Mutations in an antibody Fv against a Pseudomonas filamentous hemagglutinin domain protein

The target is a filamentous hemagglutinin N-terminal domain-containing protein from Pseudomonas.

Target sequence, possibly a single domain of that protein: GSGLSHNKFSDYNVGQQGVILNNATGRTQETQLGGIILGNPNLGGRAANVILNEVNGGSPSQLKGYTEVAGQSAHVIVANPYGVSCNGCGFINTPKATLTTGKPVVRV

Starting Fv, numbered sequentially along each chain: VH: EVQLVQSGAEVKKPGSSVKVSCKASGYTFTKYFMHWVRQAPGQGLEWIGEIIPAYGETQYNQKFKDRATLTVDKSTSTAYMELSSLRSEDTAVYYCARAGPPRFPAYMAVWGQGTLVTVSS VL: DIQMTQSPSSVSASVGDRVTITCKASQSIDDNLAWYQQKPGKSPKLLIYKVGNLQSGVPSRFSDSGSGTDFTLTISSLQPEDFATYFCQQAEDRPLTFGGGTKVEIK

Predicted structure:
């Protein structure tokens, strides 16, 4: 609805093999990291413009590989007040990536 | 058959630039990461960086970040590596290498034949 | 950067010998390691990736083992075409880094 996909995690890390954030509205979607995958049924036919990954479990996030947005390109935010480190990380199919220790404020 | 065919050997002067091409065939160019690796004479292998042809996204070994530029031309299925401000220690064989299956982008399954770049006065 | 140390730097062996090559990482890389074979004047060839995964077309006499920091490549019965230099490569972190190589020579 609002163009925001807001995901909450206790822990959020990206290993060398990477992570796919599924923003695909079709039945199937071609990806760089996983080949062909099924689209995301939870989108209700509307892809997000911003994917916010809010982490609140008390551990820093370690980003060691690529984060891919499957489907429609979207701004990716990883917010972890305990820290976010990028050691060999990268982003695929995103106009902008934000790694922050700030607490996100979402207004409707 | 999957092939990576690189441009020919080059002799360059210090301070100049070189651009090596890598023409891919036999597979869908945009489905696989492309790596660049070099090997100085009689020495081991050194990773320069990688590019994702579908999106043009790159990562570089920090050692080369200010001097290396990786690009692709999707219409010709060709990857390019440009190295500027050449020094004599840049003399090496430069390889392009395609990643393996999508889930394994950091493993180099198919290699070009190599391009010798010689930097001398 | 993760440093990869190979040993020995060279080994002399006869056809039929069992050859082992070791590779040590400066920090844990779990099982994110590959082995490559390179013959003189040729490009490297991928043998094994992510410890235990034999690349298509590679003979079963090649195997590897290890996790964490210590890894081995084994050639169970050396063949004439196996005389080459072998490199390990870690795939845990960027930059991707290679060992210094082990040359397997005919005795």
């Amino acid at each position: 609805g609002s163009g925001l996909s807001h995901n909450k995690f206790s822990d959020y890390n990206v290993g060398q093999q990477g992570v796919i954030l599924n923003n695909a509205t079709g039945r199937t979607q071609e990806t760089q990291l996983g080949g062909i995958i099924l689209g995301n049924p939870n989108l209700g036919g509307r892809a997000a413009n911003v994917i916010l990954n809010e982490v609140n479990g008390g551990s820093p996030s370690q980003l060691k590989g690529y984060t891919e947005v499957a489907g429609q390109s979207a701004h990716v935010i990883v917010a972890n007040p305990y820290g976010v480190s990028c050691n060999g990380c990268g982003f695929i199919n995103t106009p902008k990536a934000t790694l922050t220790t700030g607490k996100p404020v979402v207004r409707v | 058959e999957v092939q990576l065919v690189q441009s020919g050997a080059e002799v360059k002067k210090p301070g100049s630039s070189v651009k090596v091409s890598c023409k891919a065939s036999g597979y869908t160019f945009t489905k696989y990461f492309m790596h660049w690796v070099r090997q100085a004479p009689g020495q081991g292998l050194e990773w320069i960086g990688e590019i994702i042809p579908a999106y043009g996204e790159t990562q570089y070994n920090q050692k080369f970040k200010d001097r290396a530029t990786l690009t692709v031309d999707k219409s010709t299925s060709t990857a390019y590596m440009e190295l500027s401000s050449l020094r004599s220690e840049d003399t090496a064989v430069y390889y392009c290498a395609r990643a393996g299956p999508p889930r394994f982008p950091a493993y180099m399954a198919v290699w070009g034949q190599g391009t010798l770049v010689t930097v001398s006065s | 950067d993760i440093q990869m140390t190979q040993s020995p730097s060279s080994v002399s062996a006869s056809v039929g010998d069992r050859v082992t090559i070791t590779c040590k990482a400066s920090q844990s890389i779990d099982d994110n390691l590959a082995w490559y074979q390179q013959k003189p004047g040729k490009s490297p060839k991928l043998l094994i990736y992510k410890v235990g995964n034999l690349q298509s077309g590679v003979p079963s006499r090649f195997s590897d083992s290890g996790s964490g920091t210590d890894f081995t490549l084994t050639i169970s019965s050396l063949q004439p075409e196996d005389f080459a230099t072998y490199f390990c490569q870690q795939a845990e972190d960027r930059p991707l880094t290679f060992g210094g190589g082990t040359k397997v020579e005919i005795k």

All structures and outcomes here are computational predictions, and none has been checked by experiment.

The first candidate combines VH E50Y and VH R103H, and its predicted affinity is lower than that of the starting design, our initial baseline. In that design, VH E50 in CDR-H2 hydrogen-bonds to target Y66 and rests against it, while VH R103 in CDR-H3 grazes target Q17, L33 and G34. The mutant cannot be placed reliably, so its contacts are unknown. A bulky ring replacing the carboxylate beside target Y66 is a plausible problem, but either mutation could be responsible.

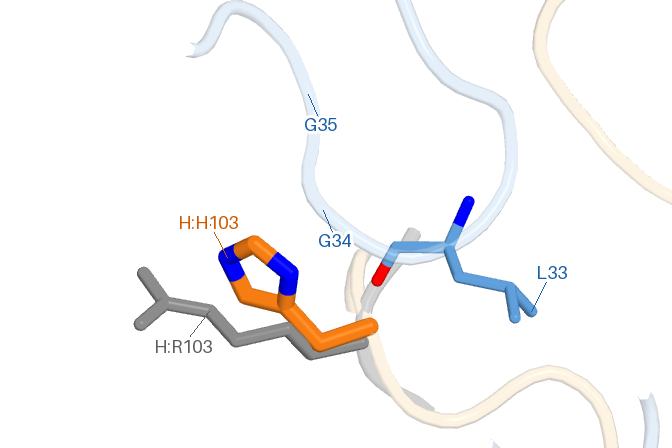
VH R103H, superposed on the baseline pose near target L33, G34 and G35, with the old side chain gray, the new one orange and target residues blue. Throughout, dashed lines are the polar contacts of just the one model drawn; a bond that most other predictions lack is treated as absent in the text.

Pairing VH Y55S with VH F104W is expected to reduce affinity. VH Y55 lies against target Q32, I92 and N93, whereas VH F104 only brushes target Q17. Serine would presumably cover much less of the tyrosine's patch, but there is again no dependable pose, and the two effects cannot be separated.

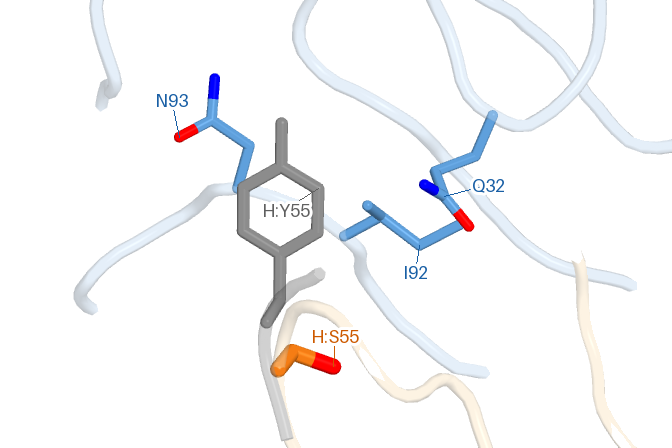
VH Y55S beside target Q32, I92 and N93.

With VH Y55R and VL D93Y, predicted affinity is essentially unchanged, and the baseline stays. The arginine keeps contact with target N93 but gives up Q32 and I92. In CDR-L3, the new tyrosine trades a hydrogen bond to target N87 for packing against target K64 and N87. A gain on one chain may offset a loss on the other, or both may matter little.

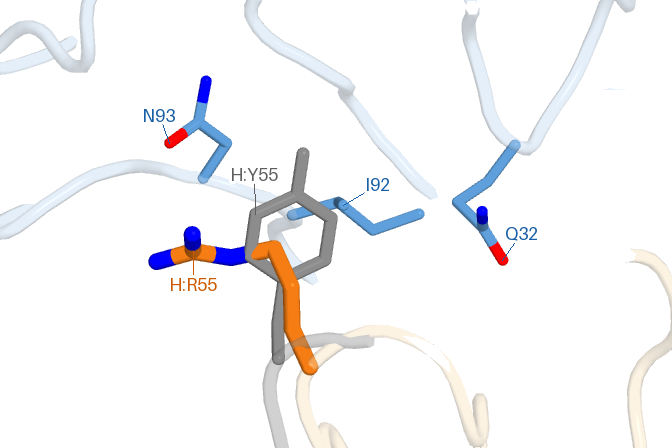
VH Y55R with target Q32, I92 and N93.

The next candidate carries VH P105F alone, and the modelled interface improves greatly. The CDR-H3 proline only skims target Q16 and L33, while phenylalanine settles against target Q17 and L33. Its neighbours engage too: VH P102 and R103 now lie against target G34, and R103 forms a main-chain hydrogen bond with the backbone of target L33. The ring probably supplies hydrophobic surface that suits the leucine, and removing proline may let the loop fit more closely. This becomes the baseline.

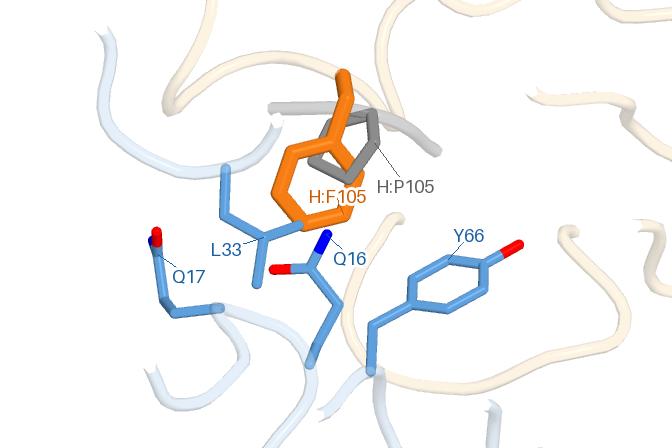
VH P105F among target Q16, Q17, L33 and Y66.

VH F33E is expected to reduce affinity sharply. This CDR-H1 phenylalanine sits against target Y66, and with glutamate the model finds no trustworthy binding pose. The likely cost is twofold: an aromatic contact disappears, and a negative charge arrives at a tyrosine already partnered by VH E50.

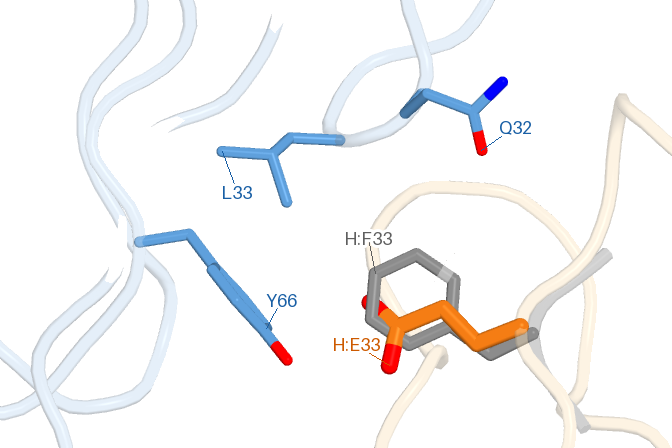
VH F33E near target Q32, L33 and Y66.

With VH I52V and VH E57V, both in CDR-H2, predicted affinity is higher. VH V52 keeps the isoleucine's contacts with target Q32, Y66 and I92 despite being smaller. VH E57 has only glancing contact with target Y66, G90 and F91, whereas V57 packs against Y66. A nonpolar neighbour for that ring is an attractive explanation, although neither mutation is tested alone. Both enter the baseline.

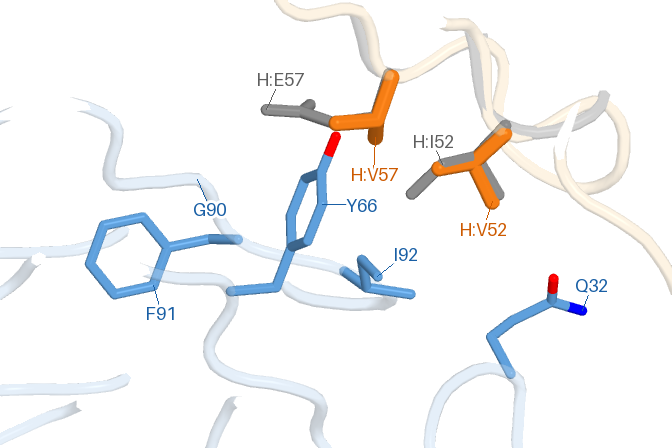
VH I52V and VH E57V with target Q32, Y66, G90, F91 and I92.

VH A106L leaves predicted affinity about where it is. Leucine reaches from CDR-H3 to lie against target Q16, which alanine scarcely meets, and VH Q59 gains a hydrogen bond to the backbone of target G88. These added contacts bring no clear benefit, and the baseline is unchanged.

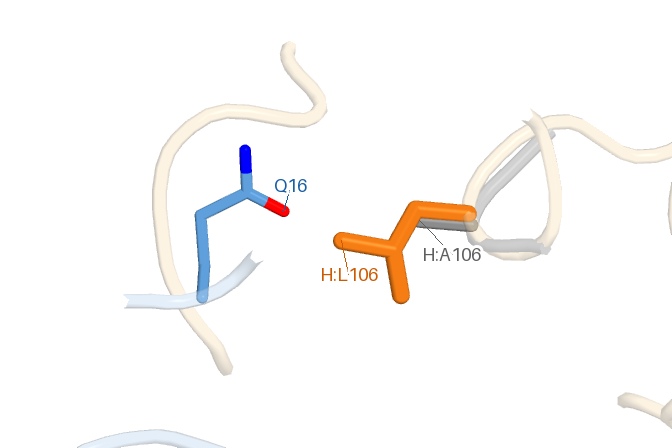
VH A106L next to target Q16.

On restoring the proline with VH F105P, the modelled interface deteriorates severely. Packing against target Q17 and L33 gives way to a faint contact with target Q16. VH R103 also stops packing against target G34, as does VH V57 against target Y66. CDR-L3 gains a salt bridge from VL E92 to target K64, a hydrogen bond from VL D93 to target N87 and contact between VL R94 and target G88, but these evidently do not compensate.

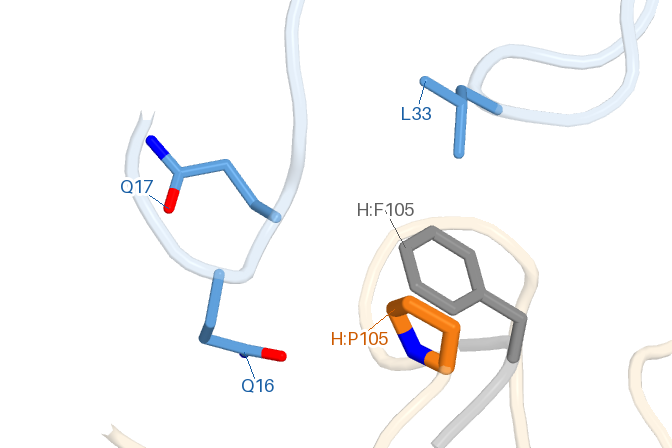
VH F105P with target Q16, Q17 and L33.

VH A54G makes no appreciable difference to predicted affinity and is not kept. The CDR-H2 alanine just reaches target Q32, and glycine has no persistent contact, so the methyl group seems to contribute little.

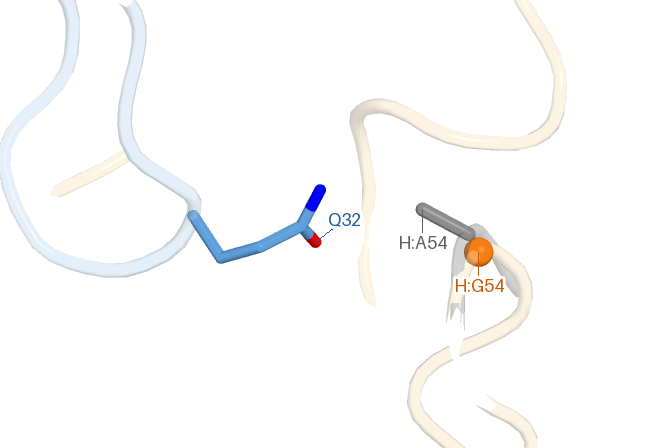
VH A54G near target Q32.

Combining VH A106L with VL D93E is expected to enhance affinity, and both join the baseline. Leucine again turns a marginal contact with target Q16 into packing. VL D93 only brushes that glutamine by this stage, and E93 has no stable partner on the target. Since A106L alone is neutral on the same background, the gain appears to need the glutamate, by itself or in combination, but the contacts do not show why.

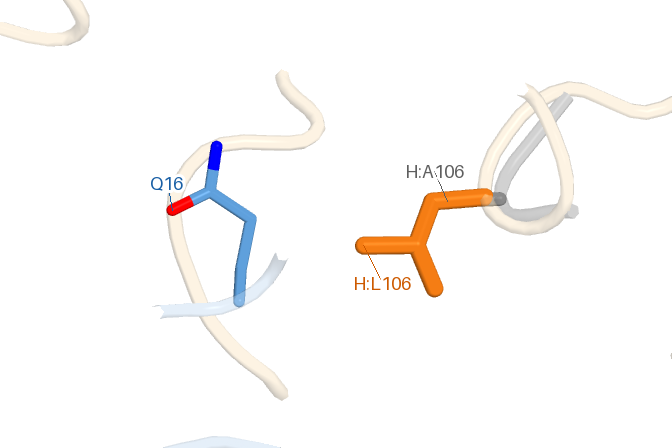
VH A106L, one of the paired mutations, beside target Q16.

Predicted affinity is lower with VH Q59K. The CDR-H2 glutamine lies against target Y66 and G88 and hydrogen-bonds to the backbone of target C89. Lysine keeps that bond and the tyrosine contact, but its packing shifts from target G88 to C89, and VH V52 loses target I92. The longer, charged side chain may unsettle the fit of the neighbouring CDR-H2 residues.

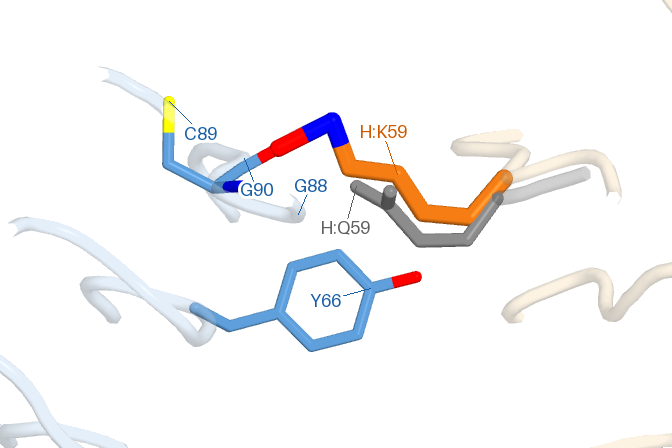
VH Q59K with target Y66, G88, C89 and G90.

VH F105P is tried on the current baseline, and the modelled interface deteriorates. Proline holds no lasting contact in place of the ring's packing against target Q17 and L33, and VH R103 loses its hydrogen bond to the backbone of target G34. Even with leucine next door, the loop seems to depend on the phenylalanine.

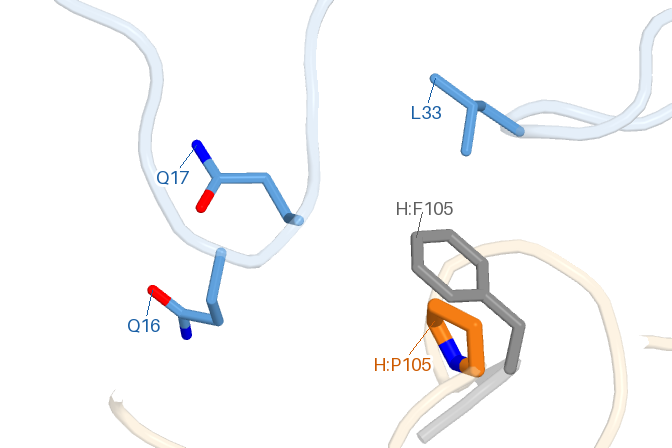
VH F105P in the VH L106 background, with target Q16, Q17 and L33.

The VH T30E candidate is level with the baseline in predicted affinity and is not carried forward. Both threonine and glutamate hydrogen-bond to target Q32 through their own backbone, which probably explains why this CDR-H1 position tolerates the swap.

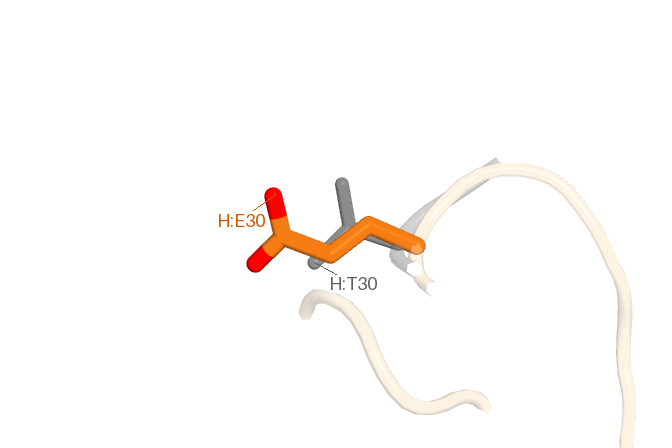
VH T30E, with no target residue near enough to draw.

VH Q59K together with VL A91S is expected to reduce affinity. Lysine again shifts its packing from target G88 to C89, this time hydrogen-bonding to both backbones. VL S91 adds a light touch on target Q17 to the alanine's slight contact with target Q16, and VL R94 gains a hydrogen bond to Q16. Yet VH V52 loses target I92, as it does with Q59K alone, suggesting that extra polar contacts do not make up for disturbed hydrophobic packing.

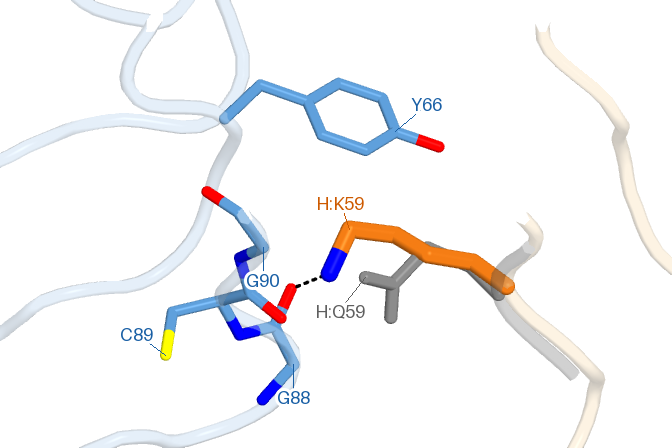
VH Q59K, from the pair with VL A91S, beside target Y66, G88, C89 and G90.

With VL N32S and VL R94L, the modelled interface deteriorates. The CDR-L1 serine hydrogen-bonds to target Q16, which asparagine only grazes. VL R94 loosely spans target Q16, K64, G65, Y66 and G88, and leucine retains just the weak G88 contact. Across the interface, VH F105 gains target Y66 while VH V52 loses target I92. That loss, or the loss of arginine's reach and charge, could account for the result, but neither mutation can be singled out.

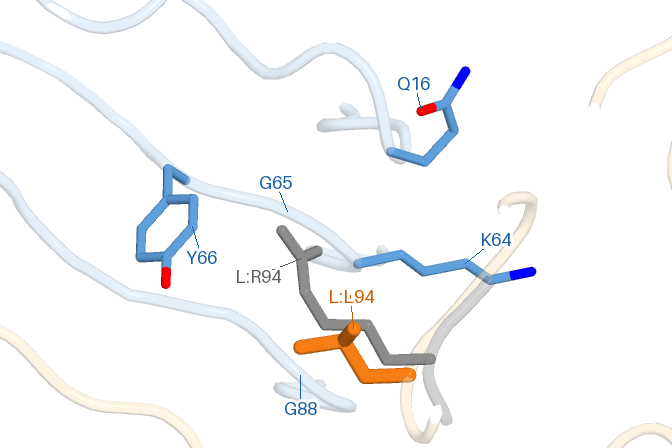
VL R94L with target Q16, K64, G65, Y66 and G88.

A candidate bearing VH F105M and VL R94N has lower predicted affinity. Methionine preserves the packing against target L33 but not Q17, and asparagine exchanges the arginine's loose contacts for a closer one with target G88. VL N32 gains a hydrogen bond to target Q16, and VL E93 a salt bridge to target K64. A flexible methionine may be an incomplete substitute for the flat ring, though removing the arginine could also be costly.

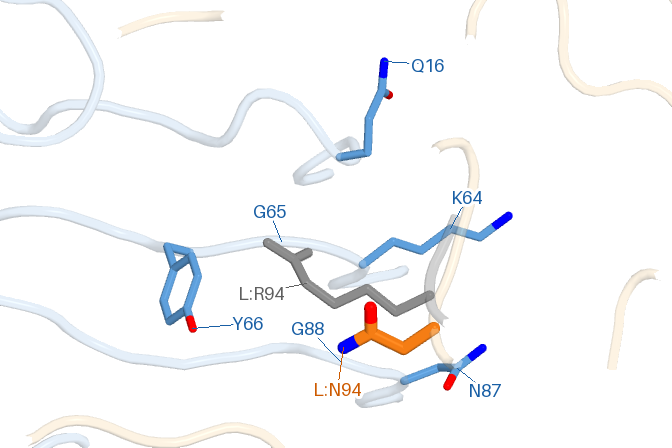
VL R94N among target Q16, K64, G65, Y66, N87 and G88.

VH T58D has little effect on predicted affinity, so the baseline stands. The CDR-H2 threonine hardly reaches target Y66 and aspartate makes no sustained contact, consistent with a side chain peripheral to binding.

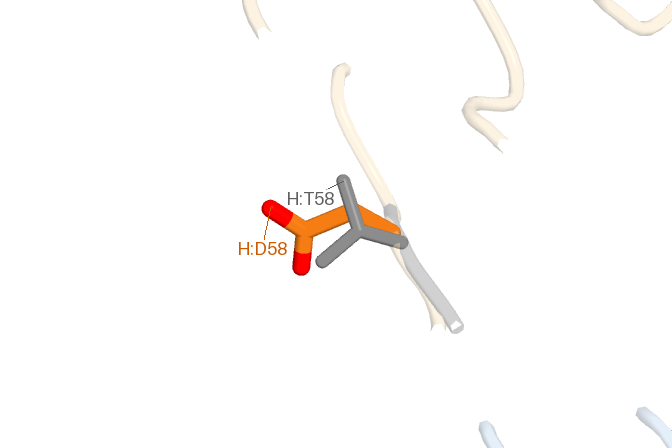
VH T58D, with no target residue within drawing distance.

The best design overall carries VH I52V, E57V, P105F and A106L with VL D93E. Its interface is modelled with confidence, and its predicted affinity is far higher than that of the starting Fv.

Final sequence: VH: EVQLVQSGAEVKKPGSSVKVSCKASGYTFTKYFMHWVRQAPGQGLEWIGEIVPAYGVTQYNQKFKDRATLTVDKSTSTAYMELSSLRSEDTAVYYCARAGPPRFFLYMAVWGQGTLVTVSS VL: DIQMTQSPSSVSASVGDRVTITCKASQSIDDNLAWYQQKPGKSPKLLIYKVGNLQSGVPSRFSDSGSGTDFTLTISSLQPEDFATYFCQQAEERPLTFGGGTKVEIK

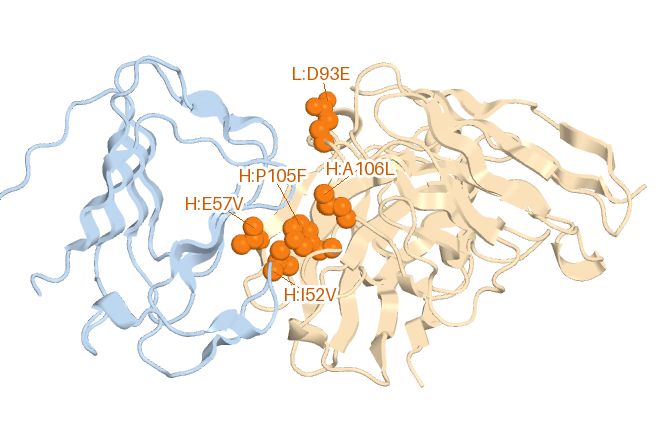
The whole final complex, with the target pale blue, the Fv pale orange and side chains that differ from the start as orange spheres.

The predictions favor a binder that holds two patches of this target, mainly through VH. Around target Y66, they favor an aromatic VH F33, a hydrogen-bonding VH E50 and compact nonpolar side chains at VH 52 and 57, the valines being supported only as a pair. A neutral glutamine at VH 59 bonds to the backbone of target C89, while VH V52 and Y55 cover target Q32 and I92. Nearby, VH K31 forms a salt bridge with target E30, though its contribution is untested.

At the other patch, the clearest preference is for phenylalanine at VH 105, against target Q17 and L33. With it, VH P102 and R103 lie along target L33 to G35, with backbone hydrogen bonds from R103. VH L106 covers target Q16, but a gain appears only when VL D93E accompanies it.

The predictions disfavor proline at VH 105, glutamate at VH 33 and lysine at VH 59. Replacing VH E50 or VL R94, or shrinking VH Y55, also looks risky, although that evidence comes from double mutants. VH 30, 54 and 58 tolerate the substitutions tried. Added hydrogen bonds or salt bridges from VL do not rescue the candidates that lose VH packing, so preserving that packing comes first.